Antibody variants against Synechocystis slr1565

How does an antibody hold a surface where exposed backbone, acidic side chains and hydrophobic patches lie side by side? Every polar group it buries gives up water and needs a new partner, while the nonpolar groups need a close fit. That was the problem posed by a site spanning strands, loops and short helices on slr1565, an uncharacterized protein from Synechocystis sp. All structures and binding outcomes here were computed predictions, not measurements.

The target sequence was: MLQLTPSAAQEIKRLQHSRQLTRHHFRLAVRPGGCAGWLYHLDFVPEITADDLEYESGGVTVLVDSQSAGYLHNLKLDYAEDLMGGGFRFTNPNAAQVCSCSLSFAPNLEKNL

The starting antibody Fv was: VH: EVQLVQSGAEVKKPGASVKVSCKASGYTFTDYEIHWVRQAPGQGLEWIGGIDPEDGDKVYRRKFQGRVTMTADTSTSTVYMELSSLRSEDTAVYYCARETHSRSFDVWGQGTLVTVSS VL: DVQVTQSPSSLSASVGDRVTITCRSSQSLIDLNGKNLLSWYLHKPGKAPQLLIYEASNRLSGVPDRFSGSGSGTDFTLTISSLQPEDFATYYCMQTWSGGATFGQGTKVEIK

Co-folded model of the target and the binder:
Amino acid sequence: MLQLTPSAAQEIKRLQHSRQLTRHHFRLAVRPGGCAGWLYHLDFVPEITADDLEYESGGVTVLVDSQSAGYLHNLKLDYAEDLMGGGFRFTNPNAAQVCSCSLSFAPNLEKNL
Amino acid sequence: EVQLVQSGAEVKKPGASVKVSCKASGYTFTDYEIHWVRQAPGQGLEWIGGIDPEDGDKVYRRKFQGRVTMTADTSTSTVYMELSSLRSEDTAVYYCARETHSRSFDVWGQGTLVTVSS
Amino acid sequence: DVQVTQSPSSLSASVGDRVTITCRSSQSLIDLNGKNLLSWYLHKPGKAPQLLIYEASNRLSGVPDRFSGSGSGTDFTLTISSLQPEDFATYYCMQTWSGGATFGQGTKVEIK
């Protein structure tokens, strides 16, 4: 199951309120890109599409499209503040590589040939 | 022995709600997700959604969003599925199933017939 | 949207026959660890579904070895090498790559 930590859920709710997007929906997606080949994409969207799955974690509804869902199984989304400011953190138990930026990953595709 | 035991059959009118229970035994309840699947008369199997009993995290098929609520009670090892605004098309046998770590449904409840008629 | 389509929709067979059911996915079901997230179920009227095969080819403990699964990516096959009287049922493939689940439409195996 996709999971938000309490800190991630709190930060998503705070951002949604502060940006006046209470009628928008939080979406987590995976797109081609980044240094490791796949990039996490976070957005607030005005409408749910037909392909979306709805996850509920920490009192937050997270939309995931069907093309992203397979890459996000058991993903843990966290939020942490450090000396350089706050940021979302991705823990993907299935990712083979994580880019130094922490926003990009490569699948673990060994031996499927 | 691992078992899932569901509540009994229900007859409801259109617009009502139904709440089906699924009591787990024989394993550590919080280690496995519970999913709900239904079969309407003459139809195939249709997935509804799932819940992680450890933290209450959920996933719903979009078709059921806004009408379905899943909850877990760890003190009784019981999952509940509530379906609201019932229509005649919701007449079906409803199953709970345990999802394994290999992402398959290895243990199923006996099924609960929900009939929606005027 | 991840769809799985079974073929055939139904078939008639005799005890001892070899039965083959196919499942085709609209996209690859291979996860980040190289596992095929496809499983096969047997379903009889009035009973709960039973898991037969997980991860495309792994037989669940206690399932007779006449049941076998094969395939990878988008194309999958369930084979019953010698059909027994208790095997007349409806069979479903199910994908779980998408974070939820999608069942095929089912294949009804009937007595000839």
């Amino acid at each position: 199951m996709l999971q938000l930590t309490p800190s991630a859920a709190q930060e998503i709710k705070r951002l949604q309120h502060s940006r006046q997007l209470t009628r928008h929906h939080f979406r987590l997606a995976v797109r081609p890109g980044g240094c490791a080949g796949w990039l996490y994409h976070l957005d607030f969207v005005p409408e749910i599409t037909a392909d979306d799955l709805e996850y509920e974690s920490g009192g937050v509804t997270v939309l995931v499209d069907s093309q992203s869902a397979g890459y996000l199984h058991n993903l843990k989304l966290d939020y942490a503040e450090d000396l350089m400011g706050g940021g979302f953190r991705f823990t993907n138990p299935n990712a083979a590589q994580v880019c130094s930026c922490s926003l990009s990953f490569a699948p673990n595709l060994e031996k499927n040939l | 022995e691992v078992q899932l035991v569901q509540s009994g059959a229900e007859v409801k009118k259109p617009g009502a709600s139904v709440k089906v229970s699924c009591k787990a035994s024989g394993y550590t309840f919080t280690d496995y997700e519970i999913h709900w699947v239904r079969q309407a008369p003459g139809q195939g199997l249709e997935w509804i959604g799932g819940i992680d009993p450890e933290d209450g995290d959920k996933v719903y098929r979009r078709k059921f969003q806004g009408r379905v609520t899943m909850t877990a009670d760890t003190s009784t090892s019981t999952v509940y599925m509530e379906l609201s605004s019932l229509r005649s098309e919701d007449t079906a046998v409803y199953y709970c199933a345990r999802e394994t770590h290999s992402r398959s449904f290895d243990v199923w409840g006996q099924g609960t017939l929900v009939t929606v008629s005027s | 949207d991840v769809q799985v389509t079974q073929s055939p929709s139904s078939l008639s067979a005799s005890v001892g026959d070899r039965v083959t059911i196919t499942c085709r996915s609209s996209q690859s079901l291979i996860d980040l660890n190289g596992k095929n997230l496809l499983s096969w179920y047997l379903h009889k009227p009035g009973k709960a579904p039973q898991l037969l095969i997980y991860e495309a080819s792994n037989r669940l403990s206690g399932v007779p070895d006449r049941f076998s699964g094969s395939g990878s990516g988008t194309d999958f096959t369930l084979t019953i090498s010698s059909l027994q009287p208790e095997d007349f049922a409806t069979y479903y493939c199910m994908q779980t790559w998408s974070g939820g689940a999608t069942f095929g439409q089912g294949t009804k195996v009937e007595i000839k």

Numbering ran sequentially along each chain, with antibody residues marked heavy or light. In the starting model, heavy CDR2 and the adjoining framework paired with the target strand at Glu54 and Glu56, and heavy Glu33 held target Met1. Heavy Arg103 met target His73, while light Leu32 and Trp97 both rested against target Tyr71. This design served as the first lead.

Candidate 1 combined heavy p.Asp57Ser with light p.Leu32Ile and was predicted to be neutral. The serine kept the hydrogen bond to target Ser57, though it gave up the packing there. The isoleucine retained leucine's contacts with target Tyr71, Asn94, Phe105 and Pro107, and its backbone bond to Asn108. Both replacements apparently did much the same job as before, and the lead stayed.

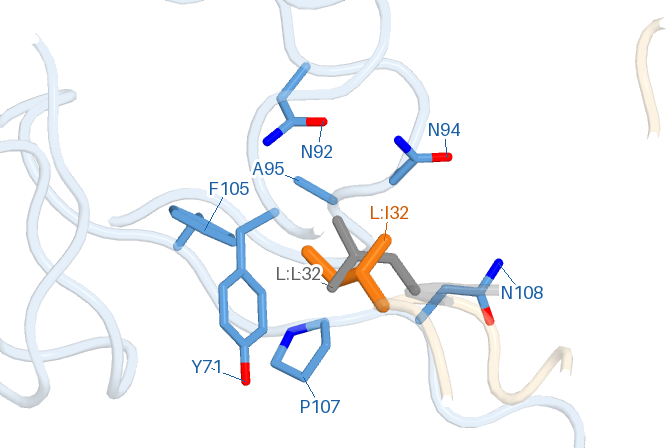
Light p.Leu32Ile is shown with the old side chain in gray, the new one in orange, and target residues including Tyr71, Phe105 and Pro107 in blue. Each close-up shows one of several predicted models, with close polar atoms joined by dashes; only those that persist from model to model count as bonds in the text.

With light p.Ile30Val and p.Leu32Phe, candidate 2 left predicted affinity about the same. Light position 30 had no consistent target contact either way. The phenylalanine kept target Tyr71 and Asn94 but exchanged Phe105, Pro107 and the Asn108 bond for Trp38, Ala95 and Val98. The larger ring seemed to trade one patch for a comparable one, and neither mutation was kept.

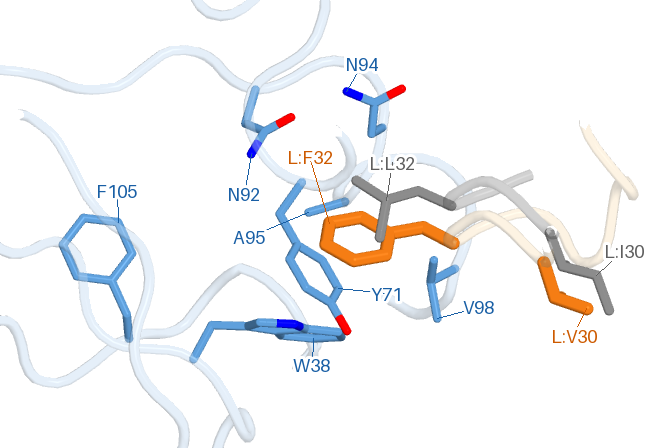
Light p.Leu32Phe and p.Ile30Val are shown with target Trp38, Tyr71, Asn94 and Val98.

Candidate 3 carried light p.Asn33Ser and p.Trp97Phe, and the modelled interaction was essentially unchanged. Light residue 33 swapped a hydrogen bond to target Asn108 for contact with Lys111. The phenylalanine lost tryptophan's packing against target Gln67 and Tyr71 but preserved the backbone bond to Gly70. New bonds from light Gln27 to target Ser66 may have compensated. The starting design remained the lead.

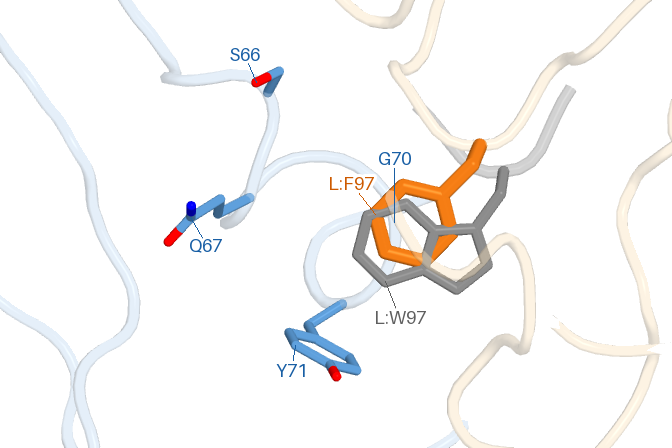
Light p.Trp97Phe is shown beside target Ser66, Gln67, Gly70 and Tyr71.

In candidate 4, heavy p.Asp55Asn and light p.Asp31Thr gave higher predicted affinity. The heavy aspartate had hydrogen-bonded to target Gln3, which the asparagine only grazed, and light position 31 had no lasting contact before or after. The contacts did not explain the gain, although shedding negative charge might have helped near an acidic target strand. This became the current lead.

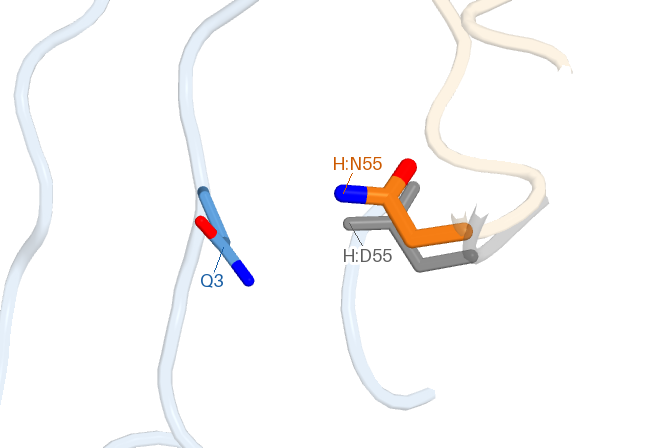
Heavy p.Asp55Asn is shown with target Gln3.

Candidate 5 paired the reversal heavy p.Asn55Asp with heavy p.Asp57Ser, and the modelled interaction got slightly weaker. The aspartate regained its bond to target Gln3, and the serine maintained both contacts with target Ser57. Elsewhere, light Asp1 came close to target Asp51, a possible repulsion. Extra hydrogen bonds were evidently no guarantee of improvement, and the current lead stood.

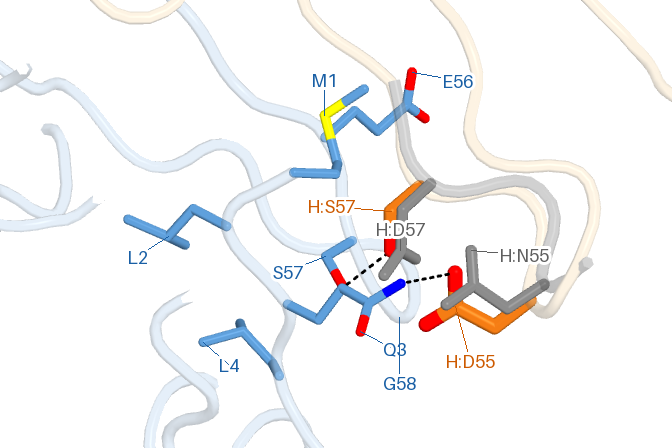
Heavy p.Asp57Ser and p.Asn55Asp are shown with target Met1, Gln3, Glu56 and Ser57.

Light p.Thr31Asp and p.Thr96Ser, in candidate 6, were expected to enhance affinity. Neither position engaged the target consistently, before or after, and the only new feature was the like-charge approach of light Asp1 to target Asp51. The contacts therefore offered no explanation. This candidate took over, differing from the start only by heavy Asn55 and light Ser96.

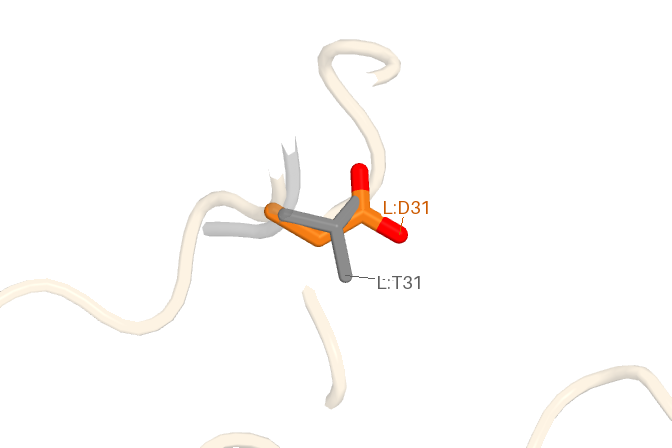
Light p.Thr31Asp is shown with no target residue near enough to draw.

Candidate 7 applied heavy p.Asp57Ser and light p.Leu32Ile to this background, and predicted affinity was lower. The serine still bonded to target Ser57 and now touched Met1. The isoleucine, however, left target Tyr71 for Val98 while keeping Asn94, and heavy Arg103 lost its bond to target His73. A pair that had been neutral earlier thus appeared to depend on its surroundings, and it was set aside.

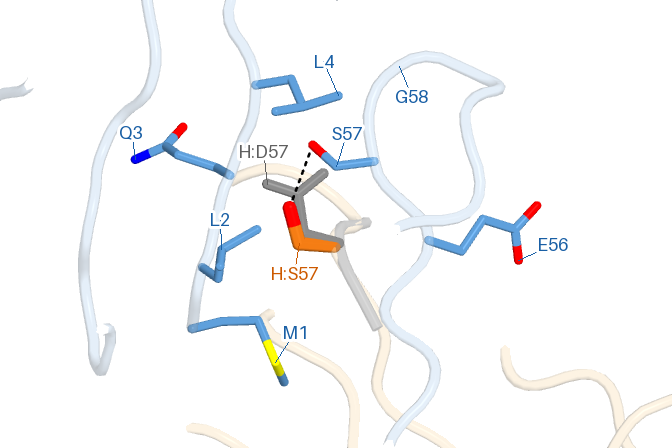
Heavy p.Asp57Ser is shown among target Met1, Gln3, Glu56 and Ser57.

For candidate 8, heavy p.Asn55Asp and p.Arg103Tyr were predicted to be strongly deleterious. Heavy residue 55 only brushed target Gln3 in either form. The tyrosine still lay against target His73 but lacked arginine's hydrogen bond to it, bonding to Asn74 instead. Heavy Trp47 also lost target Leu53. Giving up a flexible, positively charged donor was a plausible cause, though that mutation was never tested alone. The current lead was retained.

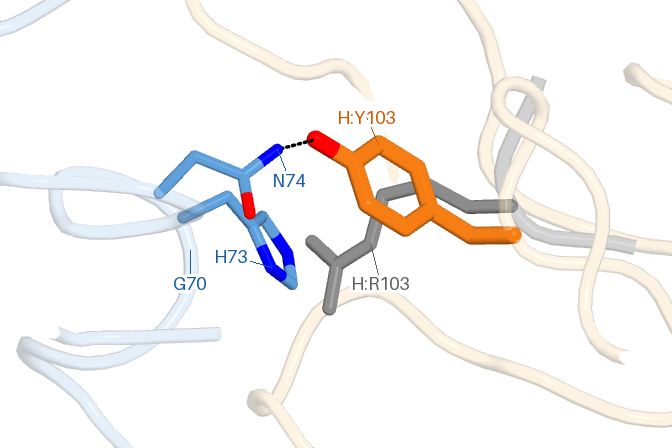
Heavy p.Arg103Tyr is shown with target Gly70, His73 and Asn74.

Candidate 9 introduced heavy p.Val59Ile and light p.Ser98His, and the modelled interaction got weaker. The isoleucine covered target Met1, Leu53 and Tyr55 just as valine had, and the histidine, like serine, merely skimmed the helix around target Ser66. The losses lay elsewhere, in heavy Trp47's packing against target Leu53 and heavy Arg103's bond to target His73. Added bulk may have shifted the fit, and both mutations were dropped.

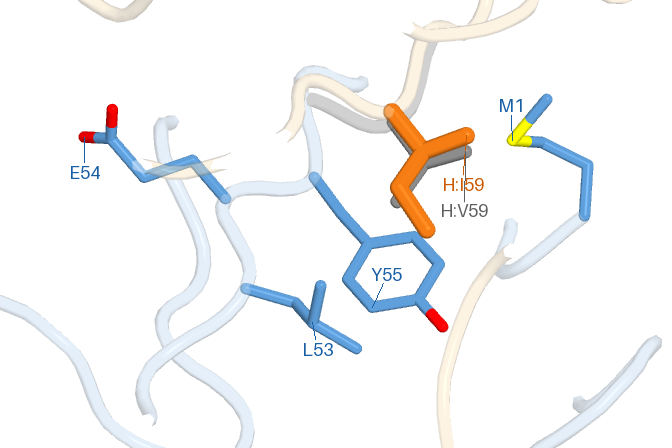
Heavy p.Val59Ile is shown with target Met1, Leu53, Glu54 and Tyr55.

Heavy p.Asn55Gln and p.Lys58Leu made up candidate 10, which was expected to reduce affinity. The glutamine stayed at the fringe of target Gln3. The leucine kept the backbone bond to target Glu56 and added packing, and heavy Tyr60 gained hydrogen bonds, but heavy Trp47 again parted from target Leu53. Removing a positive charge beside a glutamate may have outweighed the additions. The current lead held.

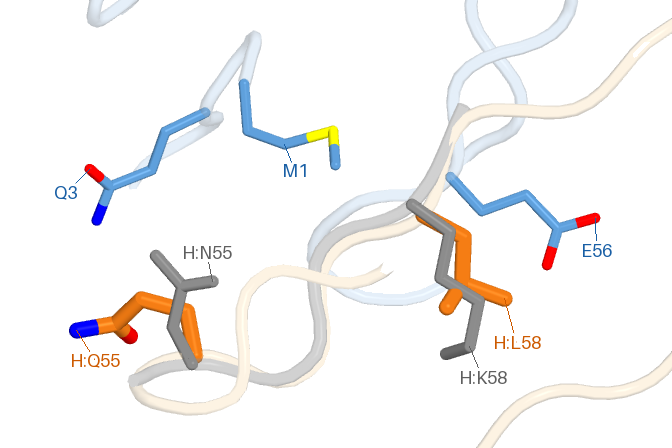
Heavy p.Lys58Leu and p.Asn55Gln are shown with target Met1, Gln3 and Glu56.

Candidate 11, with light p.Trp97Leu and p.Gly99Val, had far lower predicted affinity and was not adopted. In the current lead, the tryptophan lay against target Gly70 and Tyr71, and the glycine sat just within reach of target Leu53 and Ala69. The mutant could not be placed reliably, so its contacts were unknown. Losing the aromatic ring, crowding the glycine position, or both could have been responsible.

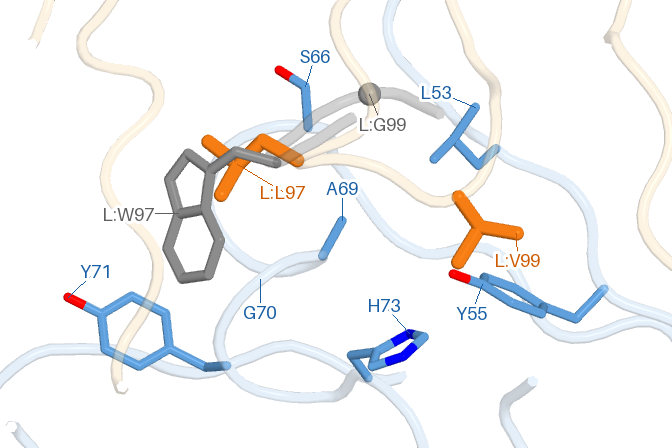
Light p.Trp97Leu and p.Gly99Val are shown with target Leu53, Ala69, Gly70 and Tyr71.

In candidate 12, heavy p.Glu99Leu and light p.Leu60Ala were predicted to be neutral. The glutamate's faint contact with target His73 disappeared, and light position 60 had no regular partner in either form. The backbone of light Trp97 switched its bond from target Gly70 to His73. Neither original side chain seemed to contribute much directly, and the current lead was unchanged.

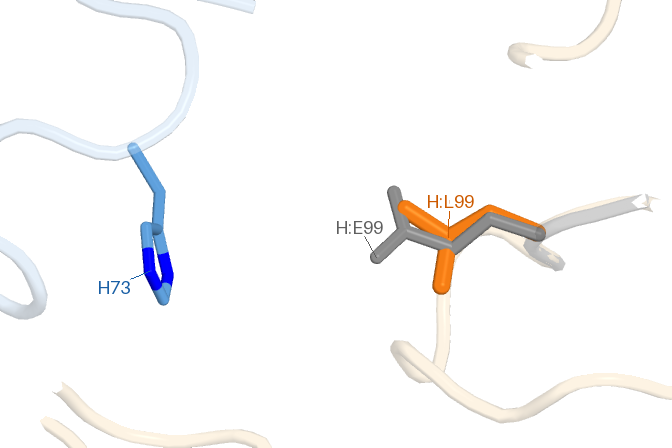
Heavy p.Glu99Leu is shown with target His73.

Candidate 13 brought heavy p.Glu33Phe together with light p.Leu32Gln, and the modelled interaction got much weaker. The phenylalanine still touched target Met1 but could not reproduce glutamate's hydrogen bond to its backbone. The glutamine bonded to the backbone of target Asn94 and abandoned Tyr71. Heavy Trp47 and Asp52 lost packing too. A polar anchor had become nonpolar and a nonpolar one polar, and either could have been costly. Neither was carried forward.

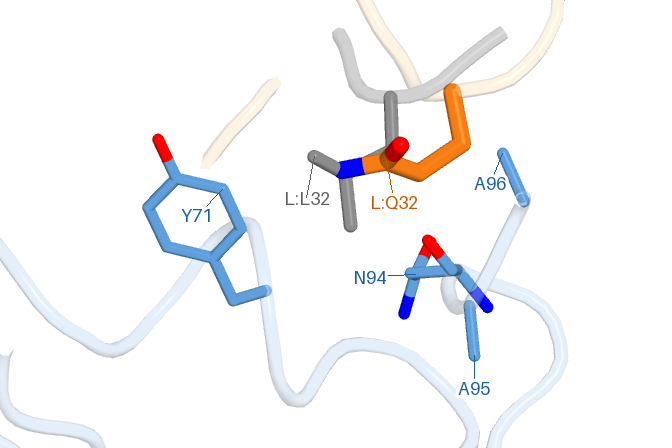
Light p.Leu32Gln is shown with target Tyr71, Asn94, Ala95 and Ala96.

With heavy p.Gly56Ile and light p.Ala101Gly, candidate 14 was predicted to be beneficial. Neither position made sustained target contact before or after, but the backbones of light Ser96 and Trp97 gained hydrogen bonds to target His73. This suggested an indirect adjustment of light CDR3, although the two mutations could not be separated. Both were kept.

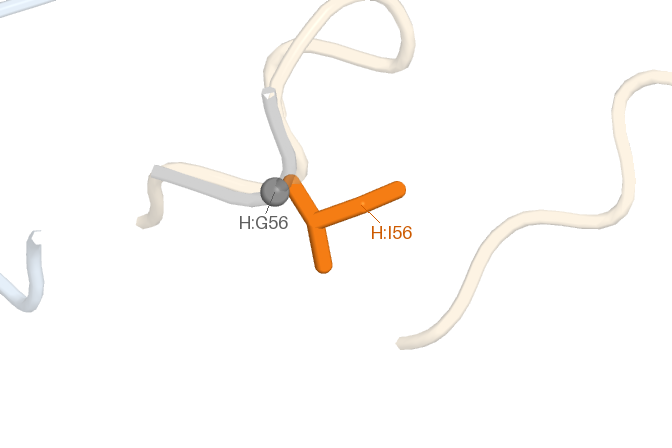
Heavy p.Gly56Ile is shown with no target residue close enough to include.

Candidate 14 was the best design overall, with far higher predicted affinity than the start and a confidently modelled interface. It carried heavy p.Asp55Asn and p.Gly56Ile with light p.Thr96Ser and p.Ala101Gly.

Its sequence was: VH: EVQLVQSGAEVKKPGASVKVSCKASGYTFTDYEIHWVRQAPGQGLEWIGGIDPENIDKVYRRKFQGRVTMTADTSTSTVYMELSSLRSEDTAVYYCARETHSRSFDVWGQGTLVTVSS VL: DVQVTQSPSSLSASVGDRVTITCRSSQSLIDLNGKNLLSWYLHKPGKAPQLLIYEASNRLSGVPDRFSGSGSGTDFTLTISSLQPEDFATYYCMQSWSGGGTFGQGTKVEIK

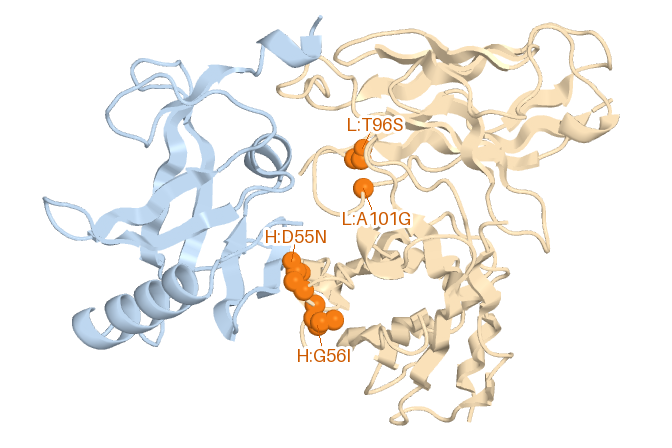
The whole final complex is shown with the target in pale blue, the antibody in pale orange, and side chains that differ from the start as orange spheres.

What, then, did this target want from a binder? On the heavy chain, the predictions favored a hydrogen-bond acceptor, Glu33, at target Met1 and a long donor, Arg103, at target His73. They also favored backbone pairing from heavy Lys58 and Tyr60 along the acidic strand, with compact heavy Val59 against target Met1 and Tyr55 and aromatic heavy Trp47 on target Leu53. On the light chain, they favored a hydrophobic residue at 32 that reached target Tyr71, and an aromatic one at 97 beside target Gly70.

The predicted gains came from positions with little direct contact, ending with asparagine and isoleucine at heavy 55 and 56 and smaller residues at light 96 and 101. The predictions argued against changing the chemical class of the anchoring side chains, removing the charge at heavy 58, or adding bulk at heavy 59 and light 98 and 99. Because every mutation was tested with a partner, each of these single-position preferences remained an inference.